# Minibinder variants against an Arthrobacter Phd/YefM antitoxin

The target was a type II toxin-antitoxin system Phd/YefM family antitoxin from Arthrobacter.

Target sequence: MSIVTHSRSATSSDLSRNPAQVFRAAEEGPVTITRRDGEPLTLVRSSTIEQEHDALRLAANLVAASLAPGEESFAERLLAPFPWLGFLPHEHRERFATEIVEVARACAAVSSFERLFVVLAEWRATAEAIAAGYTPDDQLDWLDDSETVADPRAGE

Starting binder: MITILEVQIKPIFFGRPRLFNLRLVFQRDDGPVIEIHTYIEFPPDQPFDKENIKKEVKKVLRRILERL

Structure prediction before any mutation:
Amino acid sequence: MSIVTHSRSATSSDLSRNPAQVFRAAEEGPVTITRRDGEPLTLVRSSTIEQEHDALRLAANLVAASLAPGEESFAERLLAPFPWLGFLPHEHRERFATEIVEVARACAAVSSFERLFVVLAEWRATAEAIAAGYTPDDQLDWLDDSETVADPRAGE
Amino acid sequence: MITILEVQIKPIFFGRPRLFNLRLVFQRDDGPVIEIHTYIEFPPDQPFDKENIKKEVKKVLRRILERL
């Protein structure tokens, strides 16, 4: 019997009798393990915990930059946690600072932080393009002839 | 013109089955080669065929360069 989305909990007896089924359920989302004589425990993929810790560190960096006393702007304070911002012109750093706050607010509202990580990575990539000498005035035509594409399922 | 030289897409280990690591290498004809590491997310139920992968990779690169 699957204990996937219909049952996000299992008893300690279920874990003892059929551990593989409980582990499979935990790979799809957190599973509450209930016990007669103790506080429930949560079985969850370790990467989920690491992602949550990374999101908290990012949020803490944004709050610290927002609340720090002194004369530096919020955008200037972000250079400490994100030194690659130094490749961006002042206008781009201001746009980044505005966007990252808006995205963080939205992520907090739905308790999902993947978009925050994506936006951050894309801004870093823009900074790398500027560092490599690309400019806003470049005419960008797409030439597909030399494209190499890997199957996204490869490497599992 | 921008030539995409290499695309590598690898699974990530946390929660989103349609979100992947993306390594992208590209070059303008007279500019330096750039290697970036970012993410790519495919729409739900979109098949992982060559045309769809190319389409989604181009969207990511366009977003990055549009910020310039």

All structures and effects on binding were computed predictions, not measurements.

## 1. Positions 19 and 67

L to G at position 19 with R to M at position 67 appeared, in the prediction, to impair binding severely. No reliable complex emerged. Binder L19 had rested against target E114 and V118, while R67 had formed salt bridges with target E99 and E122. Methionine cannot replace that charge, and glycine may have weakened the strand.

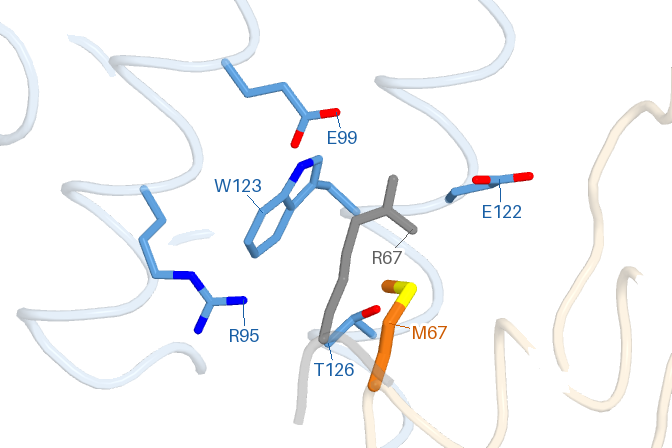
R to M at position 67, overlaid on the earlier pose near target R95, E99 and E122, with the old side chain gray, the new orange and target residues blue. In every panel, a dashed line is a polar contact in that particular model; a bond that most other predictions lack is treated as absent in the text.

## 2. Positions 29 and 50

Through D to E at position 29 and K to E at position 50, predicted affinity rose. Binder position 29 made no lasting contact either way, while E50, on the helix, newly touched target T148. That small addition did not clearly explain the gain. Both mutations entered the running best.

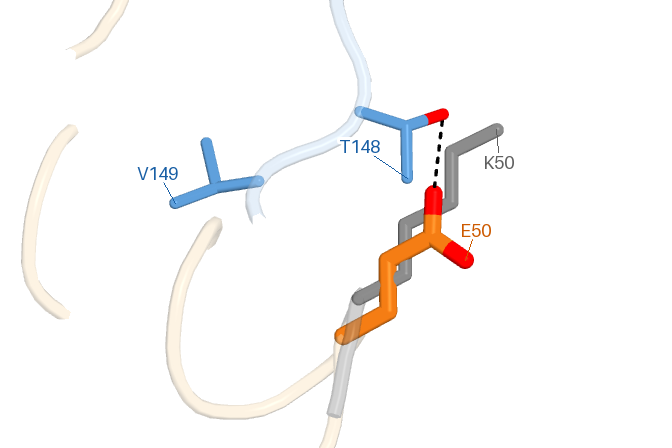
K to E at position 50, with target T148 and V149.

## 3. Positions 19, 34 and 63

L to F at position 19, I to P at position 34 and R to W at position 63 were a large predicted loss. The binder could not be placed reliably. Its I34 had lain against target A132 and Y134, and its R63 had paired with target E122. Proline removes a backbone hydrogen-bond donor from a strand and tryptophan removes the charge, so either could have contributed.

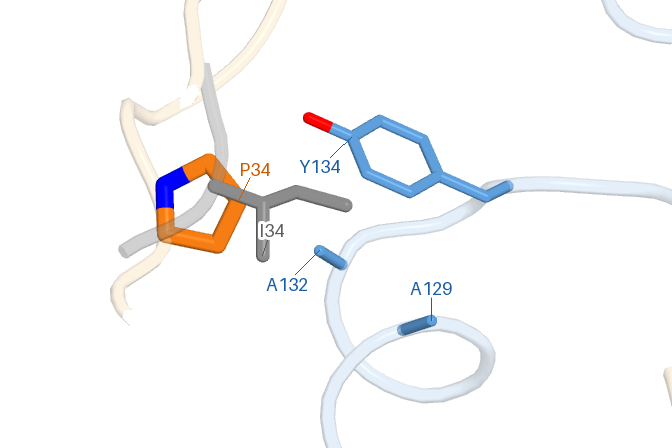
I to P at position 34, with target A129, A132 and Y134.

## 4. Positions 16, 50 and 61

For R to N at position 16, E to V at position 50 and L to Y at position 61, the predicted call was sharply reduced binding. Binder Y61 gained hydrogen bonds to target D138 and the T135 backbone. However, the pose moved, and binder positions 16 and 50 lost target E114 and T148, respectively.

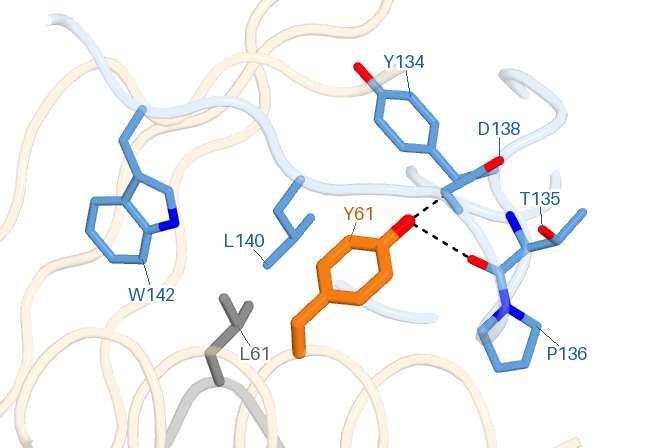
L to Y at position 61, with target T135, P136, D138 and L140.

## 5. Positions 31, 33 and 58

The variant with G to L at position 31, V to P at position 33 and K to R at position 58 showed a predicted gain over the running best. Binder L31 gave its loop a hydrophobic contact with target G133 and Y134, and P33 grazed Y134. On the helix, R58 kept target W142 and reached L140 too. Broader coverage of this largely nonpolar stretch plausibly helped, though no mutation was tested alone. All three were carried forward.

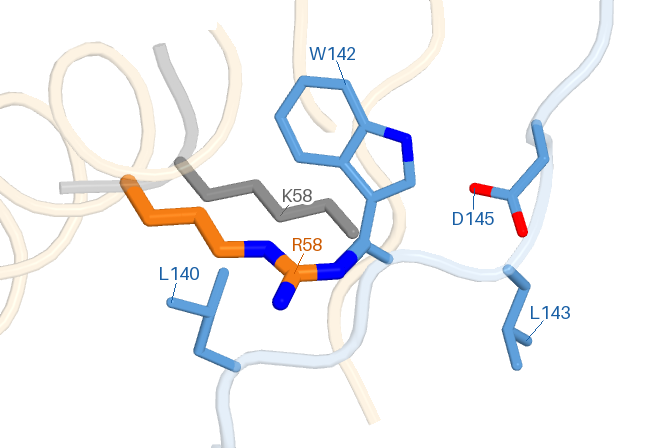
K to R at position 58, with target L140 and W142.

## 6. Positions 5, 26 and 31

After L to F at position 5, F to R at position 26 and L to I at position 31, the modelled binder held on far more loosely. Its F5 only brushed target L143. R26 still met target Y134, but I31 lost it, and binder R28 and P32 lost their backbone hydrogen bonds to it as the pose shifted. Disturbed packing around this tyrosine was a likely cause.

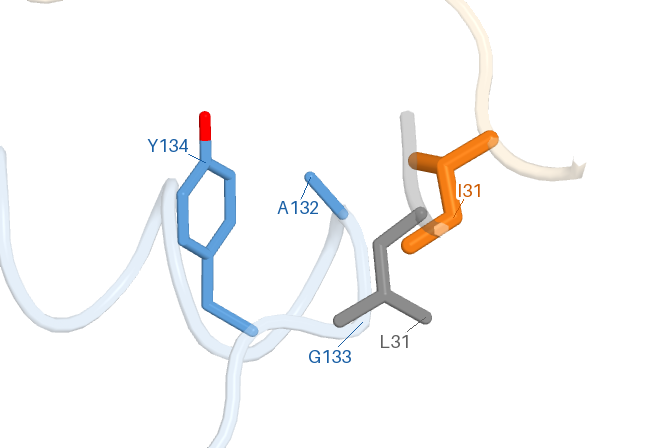
L to I at position 31, with target A132, G133 and Y134.

## 7. Positions 32, 34 and 68

P to L at position 32, I to P at position 34 and L to W at position 68 appeared to impair predicted binding greatly. Binder position 32 lost target A132 and Y134, and position 34 lost A125, E128 and A129 while gaining A132. The terminal W68 added target A129, but the pose changed, perhaps because both loop and strand were reshaped.

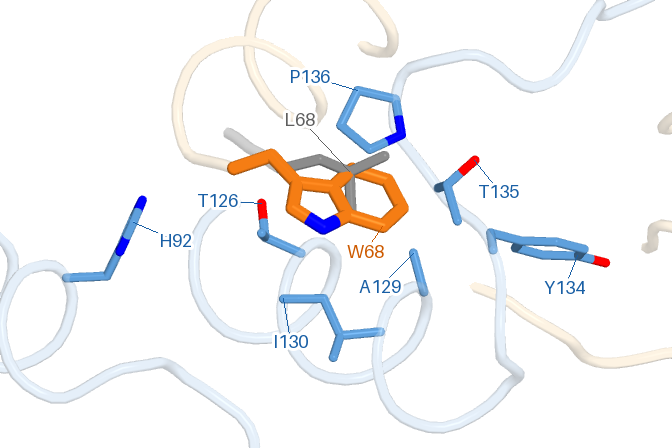
L to W at position 68, with target H92, A129, I130 and Y134.

## 8. Positions 2, 54 and 60

With I to N at position 2, K to V at position 54 and V to H at position 60, computed affinity fell steeply. In an altered pose, binder N2 and H60 hydrogen-bonded to target D137 and E122, respectively. These bonds apparently did not offset the loss of binder I2's contacts with target Y134 and D138, and of K54's with W142, V149 and its salt-bridge partner D145.

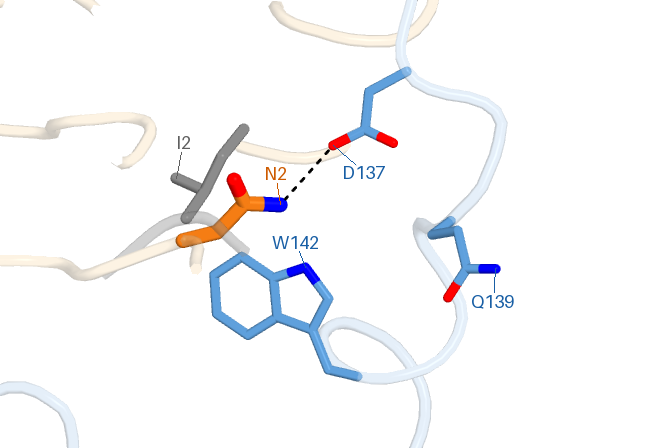
I to N at position 2, with the old binder overlaid on the new pose near target D137, Q139 and W142.

## 9. Positions 4, 13 and 58

I to V at position 4, F to W at position 13 and R to M at position 58 amounted to a major predicted loss. No dependable pose was found. Binder I4 and R58 had both leaned on target W142, and F13 on target R45. Shorter side chains may have left W142 poorly covered.

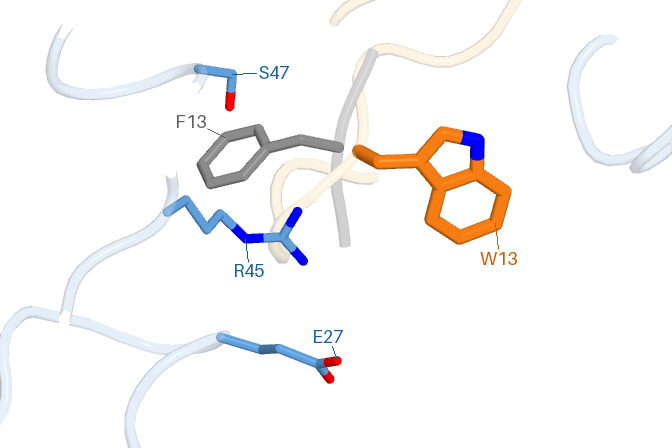
F to W at position 13, overlaid on the earlier pose near target E27, R45 and S47.

## 10. Positions 2, 54 and 67

For I to N at position 2, K to M at position 54 and R to W at position 67, the prediction was much weaker binding. The model settled on no trustworthy complex. Binder position 2 lost its hydrophobic character, and the neutral replacements at 54 and 67 could not form salt bridges with target D145, E99 or E122.

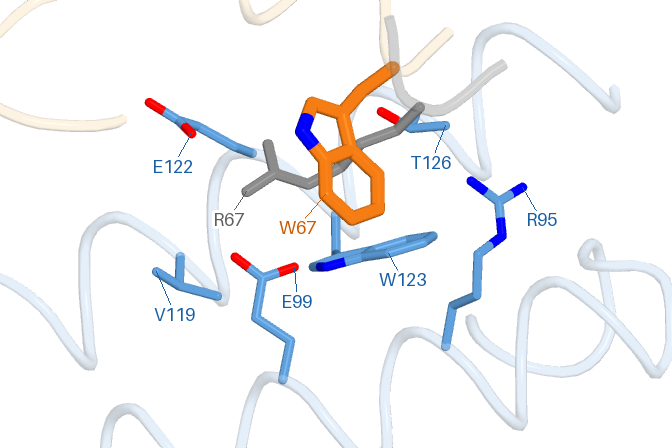
R to W at position 67, overlaid on the earlier pose near target E99, E122 and W123.

## 11. Positions 14, 31 and 61

F to M at position 14, L to V at position 31 and L to K at position 61 gave a large predicted loss relative to the running best. Placement was again uncertain. Binder F14 had only skimmed target E27, so likelier causes were shortening L31 beside target Y134 or putting a charge where L61 had met target L140.

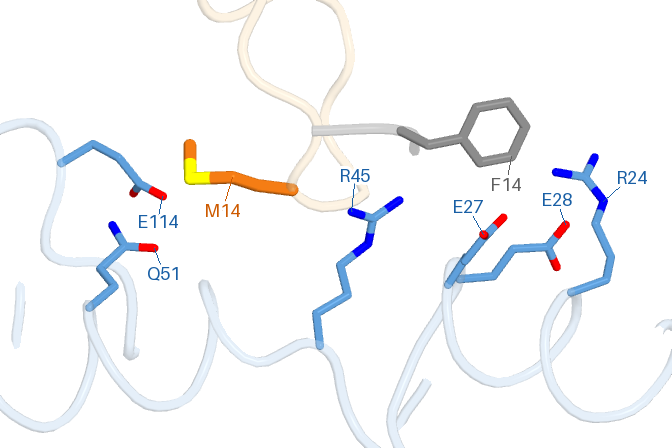
F to M at position 14, overlaid on the earlier pose near target E27, R45 and Q51.

## 12. Positions 2, 26 and 34

After I to L at position 2, F to H at position 26 and I to M at position 34, the predicted hold was far looser. All three still touched target Y134, with H26 adding a hydrogen bond. Yet binder L2 lost target D138, M34 lost A125, and P32 lost A132 and Y134. Precise shape seemed to matter here.

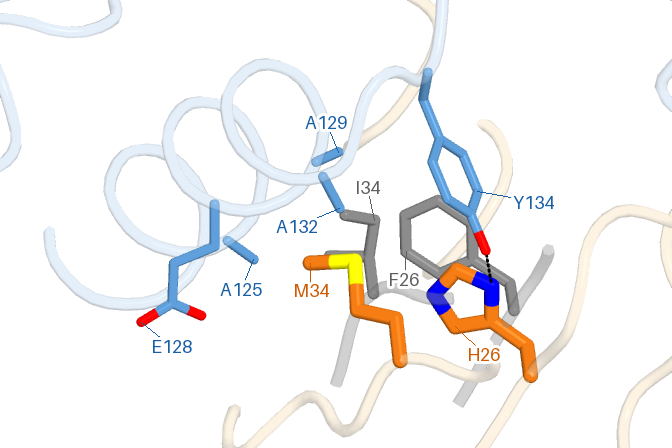
I to M at position 34 and F to H at position 26, with target A125, A129 and Y134.

## 13. Positions 14, 36 and 68

F to Y at position 14, I to F at position 36 and L to Y at position 68 appeared to weaken modelled binding considerably. Binder Y14 reached target R45, but F36 traded target A121 and E122 for A129, and Y68 gave up Y134 and T135 while gaining P89. The rings may have been too bulky at 36 and 68.

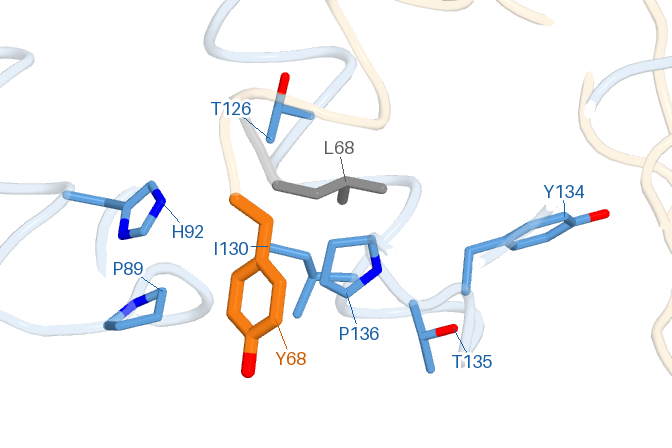
L to Y at position 68, with target P89, H92, I130 and P136.

## 14. Positions 36 and 53

Through I to K at position 36 and I to V at position 53, predicted affinity dropped sharply. Binder K36 formed a salt bridge with target E128, but sat near the like-charged R124 and left A121 and E122. The shorter V53 no longer reached target V149 or P152. Both mutations gave up nonpolar packing, probably at a cost.

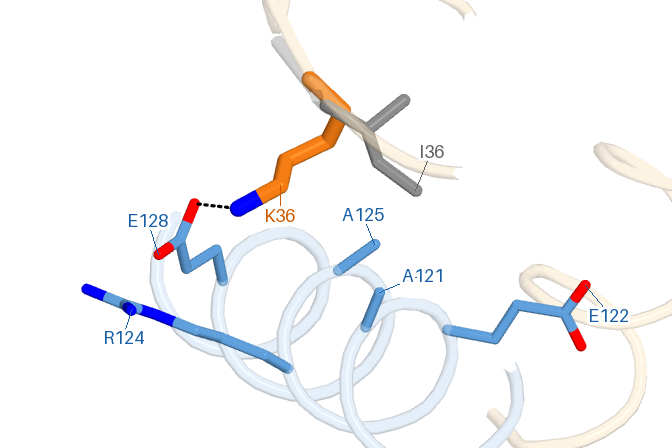
I to K at position 36, with target A121, R124, A125 and E128.

## 15. Positions 2, 34 and 68

I to R at position 2, I to M at position 34 and L to F at position 68 were a predicted loss, though a milder one. Binder R2 left target Y134 and D138 for L143, and M34 exchanged target A125 for A132. F68 kept leucine's contacts and added target T126 and A129, which may have softened the decline.

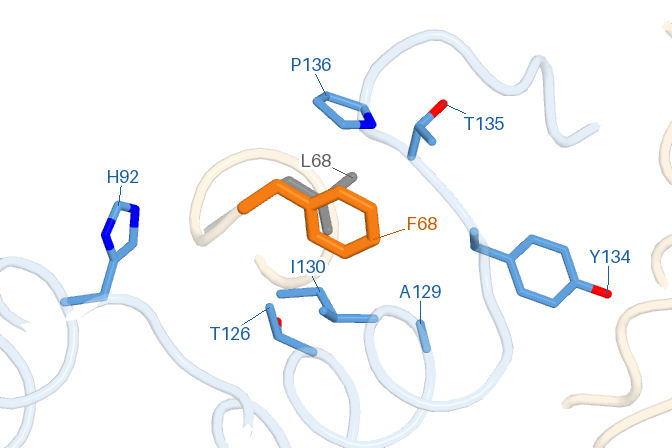
L to F at position 68, with target T126, A129, I130 and Y134.

## 16. Positions 14, 19 and 63

For F to Y at position 14, L to M at position 19 and R to V at position 63, the predicted call was greatly reduced binding. Binder Y14 made no stable contact, and M19 kept target E114. V63 touched target E122 but could not form the salt bridge, a plausible cause. Binder I34 and I36 also lost part of their hold on that target helix.

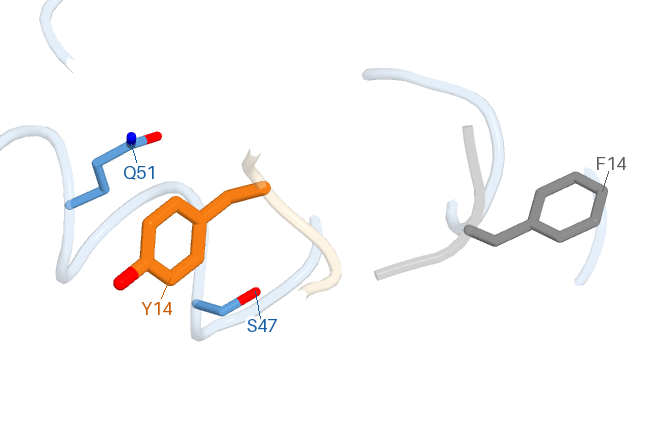
F to Y at position 14, with the old binder overlaid on the new pose near target S47 and Q51.

## 17. Positions 14 and 39

F to L at position 14 with Y to T at position 39 gave predicted parity with the running best. Binder position 14 stayed marginal, brushing target I3 instead of E27. Y39 had covered target E114, F117 and V118, whereas T39 only grazed V118, suggesting that this packing was dispensable. Neither mutation was kept.

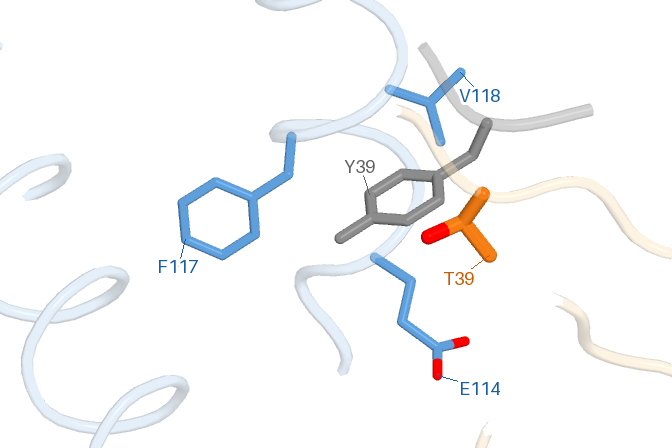
Y to T at position 39, with target E114, F117 and V118.

## 18. Positions 2, 36 and 63

After I to V at position 2, I to K at position 36 and R to E at position 63, the binder was predicted to hold on much more loosely. No credible pose resulted. Binder E63 would probably repel target E122, K36 put a charge where isoleucine had met target A121 and A125, and V2 had less reach toward Y134.

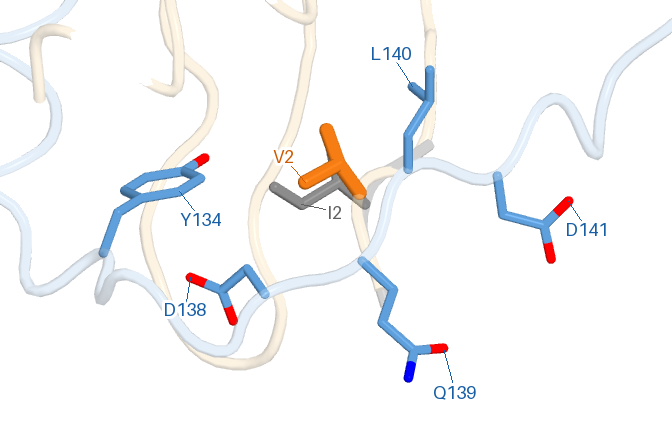
I to V at position 2, overlaid on the earlier pose near target Y134, D138 and L140.

## The final design

Variant 5 was best overall, with a confidently modelled interface and far better predicted binding than the start. It carried E29, L31, P33, E50 and R58.

Final binder: MITILEVQIKPIFFGRPRLFNLRLVFQREDLPPIEIHTYIEFPPDQPFDEENIKKEVRKVLRRILERL

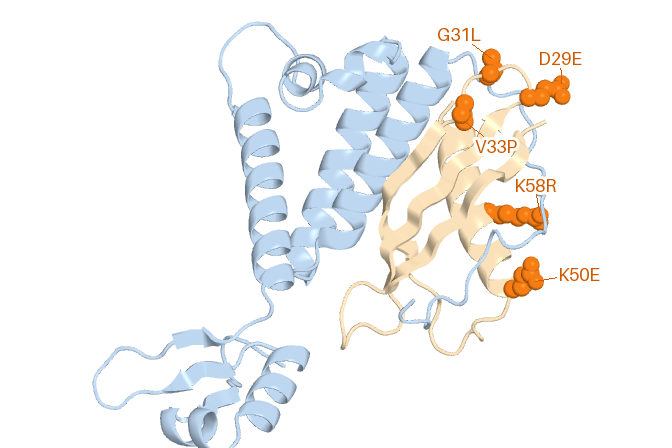
The final complex, with the target pale blue, the binder pale orange and side chains differing from the start as orange spheres.

## What this target wants

Because mutations always came in groups, these preferences are inferences. The predictions favored closely fitted nonpolar side chains around target Y134, from binder I2, F26, L31, P32, I34 and L68, supported by R28's backbone hydrogen bond. They also favored binder I34 and I36 against the target helix around A125, I4 and R58 against target W142, L61 against L140, and I53 against V149 and P152.

Positive charge was favored opposite the target's acidic residues: binder R63 and R67 at E122, R67 at E99, and K54 at D145. Binder positions 14 and 39 looked the most tolerant.

The predictions argued against removing those charges, placing proline at 34 or lysine at 36, enlarging L68 to an aromatic, and trading fitted packing for a new hydrogen bond.